# Shaping a helical minibinder against a cyanobacterial JAB1/MPN/MOV34 protein

The site on this cyanobacterial JAB1/MPN/MOV34 metalloenzyme domain-containing protein mixes leucines and aromatic rings with charged and polar groups. A 63-residue, two-helix binder must cover the greasy parts without stranding the polar ones. All structures and binding effects here are computed, not measured.

Target sequence: MLYLTSPHLAMLRHHAAQTYPEECCGLLLGTLGGDRKQCHEILPTANAWVPPEEGDRTAALGLDPGYPGPTPNHRNPSRRDRFAIDPRDLLQAQRDGRHRKLVIIGIYHSHPDHPAQPSERDRVAAWPHYSYLILSVSQGNTVDYRSWSLNDRHQFQSEAVIVTPDQGHGL

Starting binder: MSETERMIALFSEMMERASDKIEEVEEELEEEDGGSSFESQRIEQLMAKLLALFSKYQKKLFQ

Modelled complex:
């Protein structure tokens, strides 16, 4: 179960809107208690996806393969339907979070003009137990958001998202 | 401790060790070469190896 605050959701909507029509991405930092994931920080990251090299494309990397030739039934990939998080950003976030007693609990990315459902590419690249928060963005506006987590069969299943007010003193 | 807590703790520890090793390599290369482009390539190779290690642990857990 993933817990966000209203300000966190506002930051996610803003990042997705600013990046539209490309996919945005970033990290969720927080704390764990049982099956509860409490987000404390949204960390936006640059979408570091680049087209594969011609040779790398032929190696079939397990993501949507590049388009090296005149195969008529392929579309050219771009950051409009691809994302990547730079490993340096991942490691920096882990280091910075540790000093504040936070861990990476998941990632987020946007689907411009598509549902908040994970693709096969998302599943293949996913790490188990992390939250995969997907924002569906239509014409620069987030119209849906859903969280997903891999089960024991390496298949995504829906994860509940709870949005709470900011701080909440005196509740 | 839940399976999720255990696994995310494992990923966090592996990332911490990766950062430590990269920092060690950067220090060694700085003393010898002063931070050449060769050093940057070596750091990228270490990053790729560390991400491959994460993939290896993922496979062991999902056998």
């Amino acid at each position: 179960m993933l817990y966000l605050t209203s300000p966190h959701l506002a930051m996610l909507r803003h990042h997705a809107a600013q990046t539209y029509p490309e996919e945005c991405c970033g990290l969720l930092l927080g704390t764990l208690g049982g099956d509860r994931k409490q987000c404390h920080e949204i960390l936006p990251t640059a979408n570091a996806w680049v087209p594969p090299e011609e040779g790398d494309r032929t190696a079939a990397l397990g993501l949507d393969p590049g388009y090296p030739g005149p195969t008529p039934n392929h579309r050219n990939p771009s950051r409009r339907d691809r994302f990547a998080i730079d490993p340096r950003d991942l490691l920096q976030a882990q280091r910075d979070g540790r000093h504040r007693k936070l861990v990476i609990i998941g990632i987020y990315h946007s689907h411009p003009d598509h549902p908040a459902q994970p693709s096969e590419r998302d599943r293949v690249a996913a790490w188990p137990h992390y939250s995969y928060l997907i924002l569906s963005v239509s014409q620069g506006n987030t119209v849906d958001y859903r969280s997903w987590s891999l089960n024991d069969r390496h298949q995504f299943q829906s994860e509940a998202v709870i949005v709470t007010p900011d701080q909440g003193h005196g509740l | 401790m839940s399976e999720t807590e255990r696994m995310i703790a494992l990923f966090s520890e592996m990332m911490e060790r990766a950062s430590d090793k990269i920092e060690e390599v950067e220090e060694e290369l700085e003393e010898e070469d002063g931070g050449s482009s060769f050093e940057s390539q070596r750091i990228e190779q270490l990053m790729a190896k560390l991400l491959a290690l994460f993939s290896k642990y993922q496979k062991k857990l999902f056998q």

Each design is compared with the best so far, called the working design. Residues belong to the binder unless marked as the target's.

## 1. Phe11 to Val, Glu23 to Tyr

Phe11 rests against the target's Trp127, Pro128 and Tyr130, while Glu23 forms a salt bridge with its Arg95. The variant is predicted to bind far worse and is dropped. No reliable pose emerges. Losing the ring, the charge or both could be responsible.

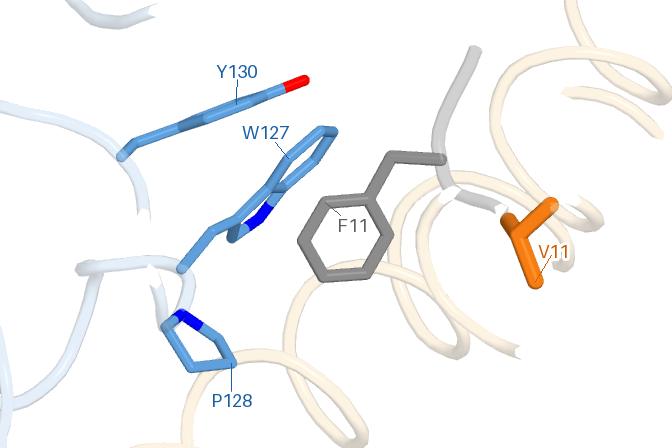
Phe11 to Val (old side chain gray, new orange), laid on the earlier pose beside target Trp127, Pro128 and Tyr130 (blue). Throughout, dashed lines are the polar contacts of just the one model drawn; a bond that most other predictions lack is treated as absent in the text.

## 2. Phe11 to Leu, Leu51 to Ile

Phe11 is swapped along with Leu51, which touches the target's Pro87. With these changes, binding would probably be badly compromised. The binder has no dependable placement. Both swaps stay hydrophobic, suggesting that shape matters at one or both positions.

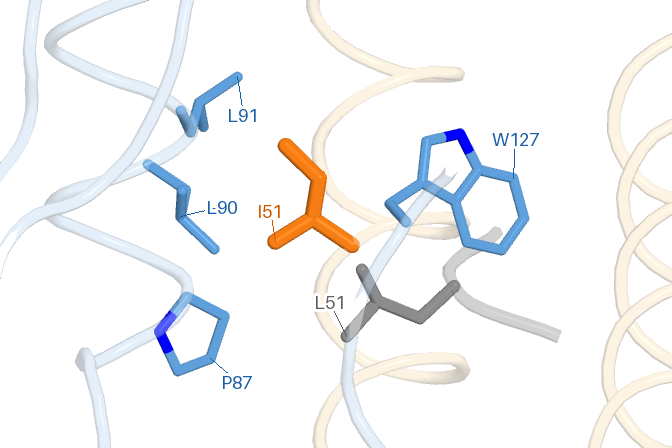
Leu51 to Ile, with target Pro87, Leu90, Leu91 and Trp127.

## 3. Glu5 to Lys, Ser12 to Gly, Glu16 to Arg, Phe62 to Val

Glu5, Glu16 and Phe62 lie against the target's Leu32, Arg98 and Pro128 respectively, and Ser12 grazes its Gln94 and Val103. When these swaps are applied, predicted binding weakens sharply. The pose is uncertain. Arg16 may repel the target's arginines, and glycine may loosen the first helix.

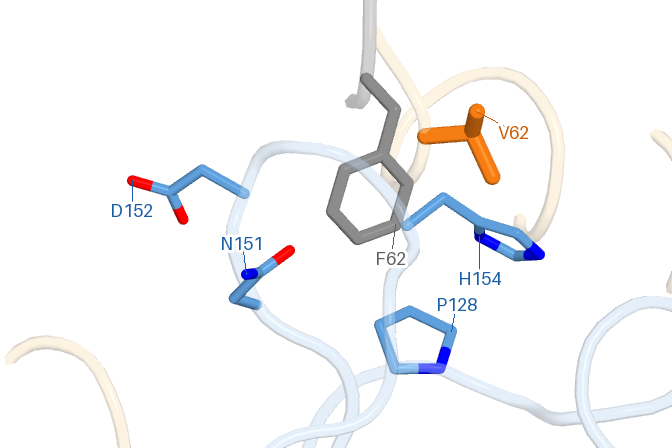
Phe62 to Val, laid on the earlier pose near target Pro128, Asn151, Asp152 and His154.

## 4. Phe11 to Met, Met15 to Thr, Gln58 to Thr

Alongside Phe11, this design changes Met15, nestled among the target's Leu90, Leu91, Gln94 and Ile104, and Gln58, hydrogen-bonded to its Ala126 backbone. This form is predicted to grip far less tightly. Again no pose is convincing, perhaps because Met11 and Thr15 cover the hydrophobic surface poorly.

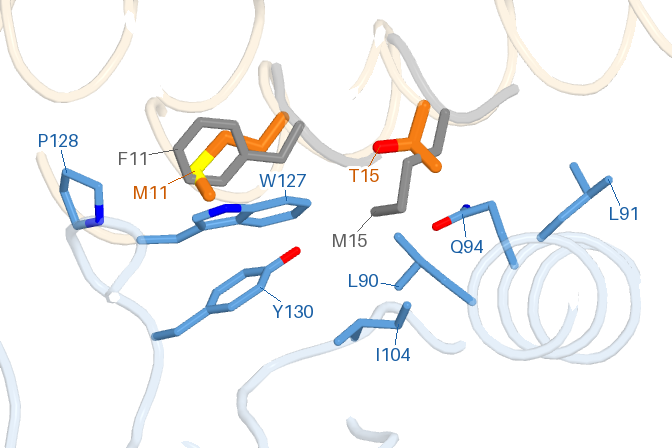
Met15 to Thr and Phe11 to Met, with target Leu90, Leu91, Trp127 and Tyr130.

## 5. Glu3 to Met, Ser12 to Asp, Met47 to Ile, Gln58 to Ala

Glu3 touches the target's His129, and Met47 its Pro87, Arg88 and Leu91. Ser12 makes only glancing contact, and Gln58 has its backbone hydrogen bond. Together, the swaps tighten predicted binding, and this becomes the working design.

Asp12 hydrogen-bonds to the target's Gln94, touches its Val103 and forms a salt bridge with its Arg98, as Glu13 now also does. Met3 keeps the target's His129, Ile47 keeps its Pro87 and Arg88, and Ala58 gives up the hydrogen bond. The new charge pairing plausibly helps, though no swap is isolated.

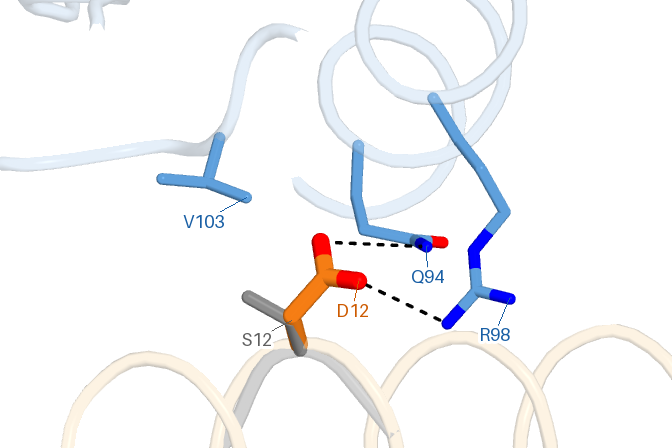
Ser12 to Asp, with target Gln94, Arg98 and Val103.

## 6. Glu13 to Phe, Ile47 to Asn

Glu13 pairs with the target's Arg98, and Ile47 leans on its Pro87 and Arg88. The mutant should, by prediction, bind far less avidly than the working design. The pose shifts, neither new residue holds a contact, and Asp12 and Glu16 lose hydrogen bonds to the target's Gln94. Removing an acid may unsettle this polar network.

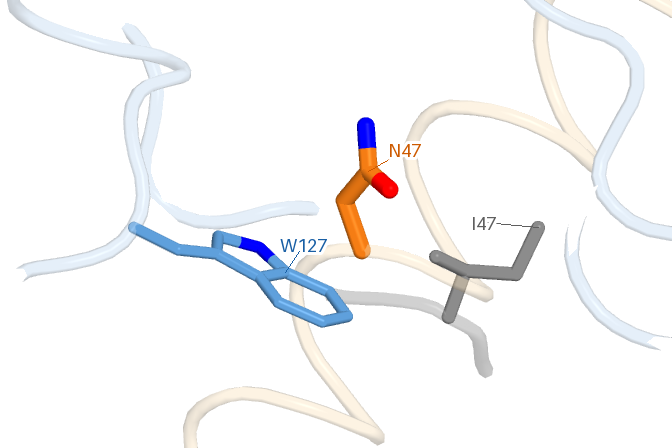
Ile47 to Asn, with the binders overlaid near target Trp127.

## 7. Ser2 to Asn, Glu16 to Asp, Ser19 to Leu, Ser55 to Ile

Ser2 hydrogen-bonds to the target's Gly34 backbone, and Glu16 engages its Gln94, Arg95 and Arg98. Ser19 skims that same target helix, and Ser55 its Trp127. The variant is dropped, with much worse predicted binding.

Asn2 keeps the hydrogen bond, Leu19 meets the target's Arg95, and Ile55 finds no lasting partner. Asp16 loses the bridge to the target's Arg95, while Asp12 and Glu13 lose theirs to its Arg98. The shorter acid may be unable to span both arginines.

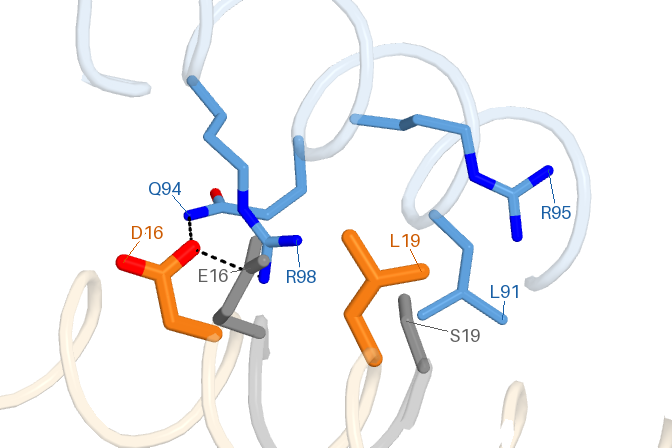
Glu16 to Asp and Ser19 to Leu, with target Leu91, Gln94, Arg95 and Arg98.

## 8. Phe11 to Tyr, Tyr57 to Lys, Phe62 to Gln

Phe11 retains its original partners, Tyr57 has none, and Phe62 covers the target's Pro128 and His129. With these swaps, binding would probably be about unchanged, so the working design stays.

Tyr11 still meets the target's Trp127 and Tyr130 and hydrogen-bonds to its Pro128 backbone. Gln62 bonds to the target's Asn151 backbone, and Lys57 stays clear. Set against Val, Leu and Met, this suggests that position 11 needs an aromatic ring.

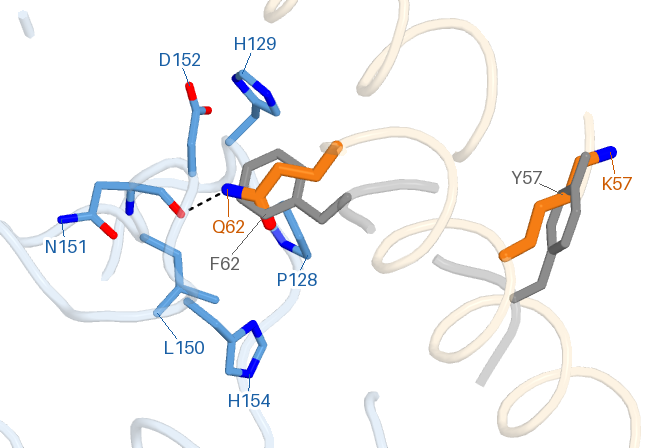
Phe62 to Gln and Tyr57 to Lys, with target Pro128, His129 and Asn151.

## 9. Asp12 to Phe, Glu44 to Asn, Ile47 to Leu, Ala58 to Tyr

Asp12 engages the target's Gln94, Arg98 and Val103, and Ile47 its Pro87 and Arg88. Glu44 and Ala58 brush its Arg88 and Pro128 respectively. When these swaps are made, predicted binding weakens greatly. No trustworthy pose remains. Phe12 cannot replace the acid's polar bonds, and either new ring may crowd the interface.

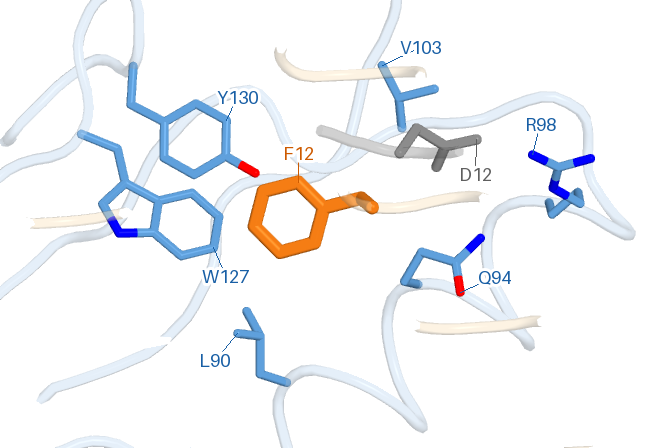
Asp12 to Phe, laid on the earlier pose near target Gln94, Arg98 and Val103.

## 10. Met15 to Leu, Phe54 to Ile

Met15 sits among the target's Leu90, Leu91, Gln94 and Ile104, and Phe54 against its Trp127. This form is predicted to grip more tightly and becomes the working design. Leu15 touches the target's Leu91 and Gln94 and, like Ile54, its Trp127. The branched pair may fit better around that ring, but their contributions cannot be separated.

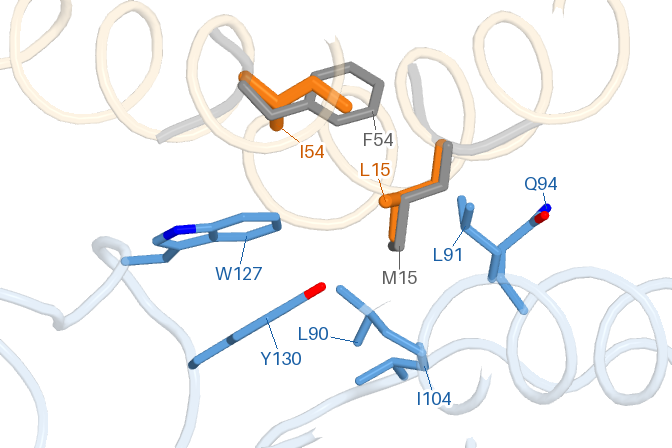
Met15 to Leu and Phe54 to Ile, with target Leu90, Leu91, Gln94 and Trp127.

## 11. Ser2 to His, Asp20 to Tyr, Ser55 to Met, Phe62 to Trp

Ser2 bonds to the target's Gly34, Asp20 pairs with its Arg95, and Ser55 now hydrogen-bonds to its Trp127. Phe62 touches its Pro128, His129 and Asp152. Built into the working design, the swaps loosen predicted binding. Met55 and Trp62 touch more of the target, but the polar bonds at 2, 20 and 55 disappear. Extra packing apparently does not repay them.

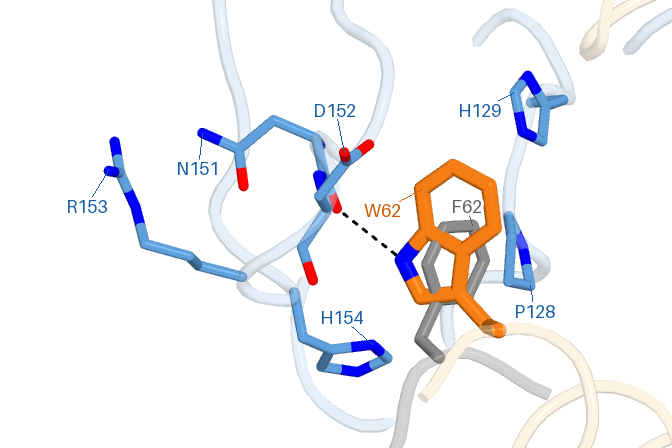
Phe62 to Trp, with target Pro128, His129, Asn151 and Asp152.

## 12. Phe11 to Asp, Asp12 to Pro

Phe11 lies against the target's Trp127, Pro128 and Tyr130, and Asp12 bonds to its Gln94 and Arg98. The mutant is expected to bind far less avidly. It docks differently, with Asp11 on the target's Trp127 and Pro12 on its Trp127, His129 and Tyr130. Ring packing and a salt bridge are lost together, and proline probably distorts the helix.

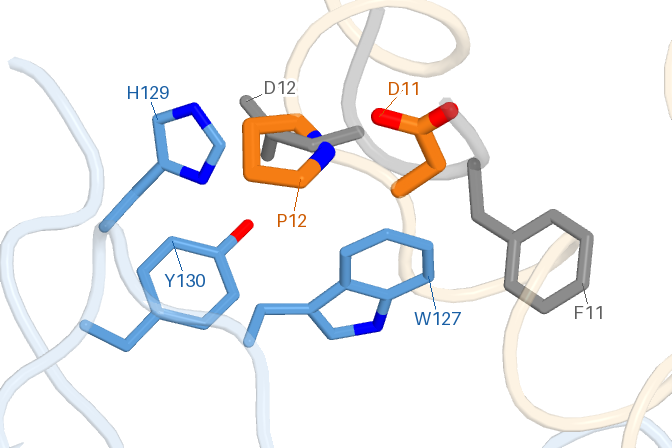
Asp12 to Pro and Phe11 to Asp, with the binders overlaid near target Trp127, His129 and Tyr130.

## 13. Ser2 to His, Asp12 to Leu, Asp20 to Glu

These positions hold the target's Gly34, its Gln94 and Arg98, and its Arg95, respectively. The variant is predicted to bind far worse and is set aside. Its placement is unresolved. Since Glu20 preserves the charge and His2 appeared in a milder loss, Leu12 is the leading suspect.

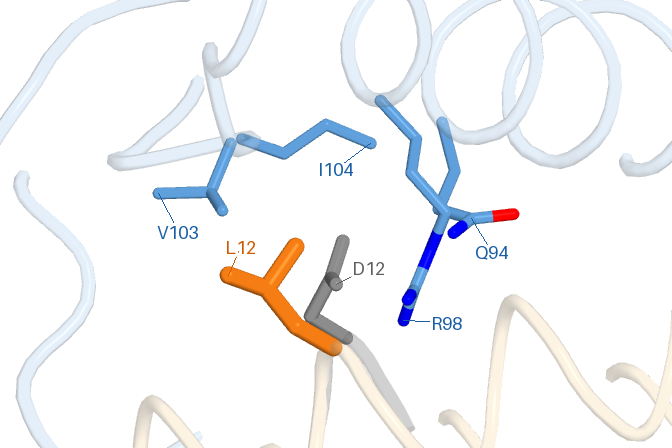
Asp12 to Leu, laid on the earlier pose near target Gln94, Arg98 and Val103.

## 14. Met3 to Tyr, Ser55 to Ile

Met3 touches the target's His129, and Ser55 hydrogen-bonds to its Trp127. If both were swapped, binding would probably suffer severely. Tyr3 keeps its partner, and Ile55 meets the target's Leu90 and Trp127 without the hydrogen bond. Contacts rearrange elsewhere, and Asp12 loses its salt bridge. As in designs 7 and 11, a larger nonpolar residue at 55 may seat the helix poorly.

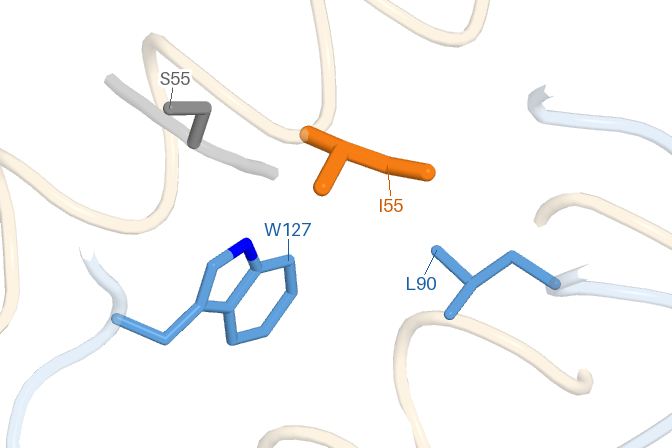
Ser55 to Ile, with target Leu90 and Trp127.

## 15. Glu23 to Gln, Ile54 to Phe, Ala58 to Gly

Glu23 pairs with the target's Arg95, while Ile54 and Ala58 rest on its Trp127. When these swaps are applied, predicted binding weakens. Gln23 loses the pairing, Phe54 still meets the tryptophan, and Gly58 only grazes the target's Pro128. The missing charge and methyl group could both contribute.

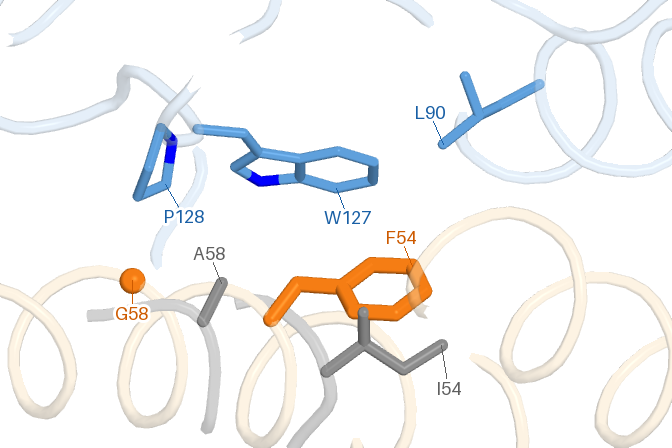
Ile54 to Phe and Ala58 to Gly, with target Leu90, Trp127 and Pro128.

## 16. Glu27 to Arg, Ile47 to Ala, Phe62 to Gln

Glu27 has no stable partner, Ile47 touches the target's Pro87 and Arg88, and Phe62 its Pro128, His129 and Asp152. This form is predicted to grip more tightly and becomes the working design. Arg27 stays clear, and Ala47 and Gln62 make only faint contact. Ile43 gains the target's Arg88 and Ala52 its Pro65, so the second helix may settle better, but the contacts do not clearly explain the gain.

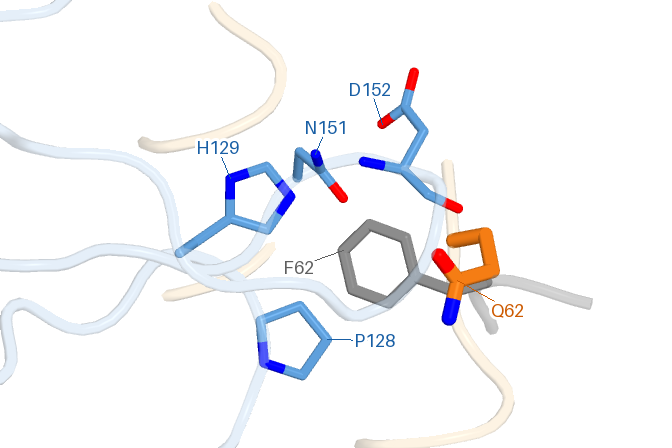
Phe62 to Gln, with target Pro128, His129, Asn151 and Asp152.

## What the predictions favor

Design 16 is best overall, with a confidently modelled interface and far better predicted binding than the start. It combines the swaps from designs 5, 10 and 16.

Final binder: MSMTERMIALFDEMLERASDKIEEVERELEEEDGGSSFESQRIEQLAAKLLALISKYAKKLQQ

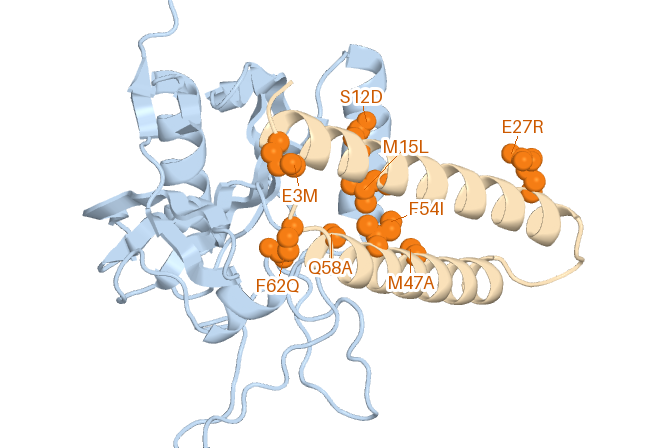
The final complex, with the target pale blue, the binder pale orange and side chains that differ from the start as orange spheres.

Because swaps always come in groups, single-position preferences are inferences. The predictions favor an aromatic ring at 11 against the target's Trp127, Pro128 and Tyr130, and leucine at 15 against its Leu90 and Leu91. Around the target's Trp127, they favor Ile54, a small hydrogen-bonding Ser55 and Ala58. Positions 47 and 62 do not seem to need bulk.

The target's Gln94, Arg95 and Arg98 appear to want acids: Asp12, Glu13, Glu16, Asp20 and Glu23. The predictions argue against neutralizing or reversing those charges, removing the ring at 11, putting larger hydrophobes at 55, or introducing glycine or proline into the contacting helices.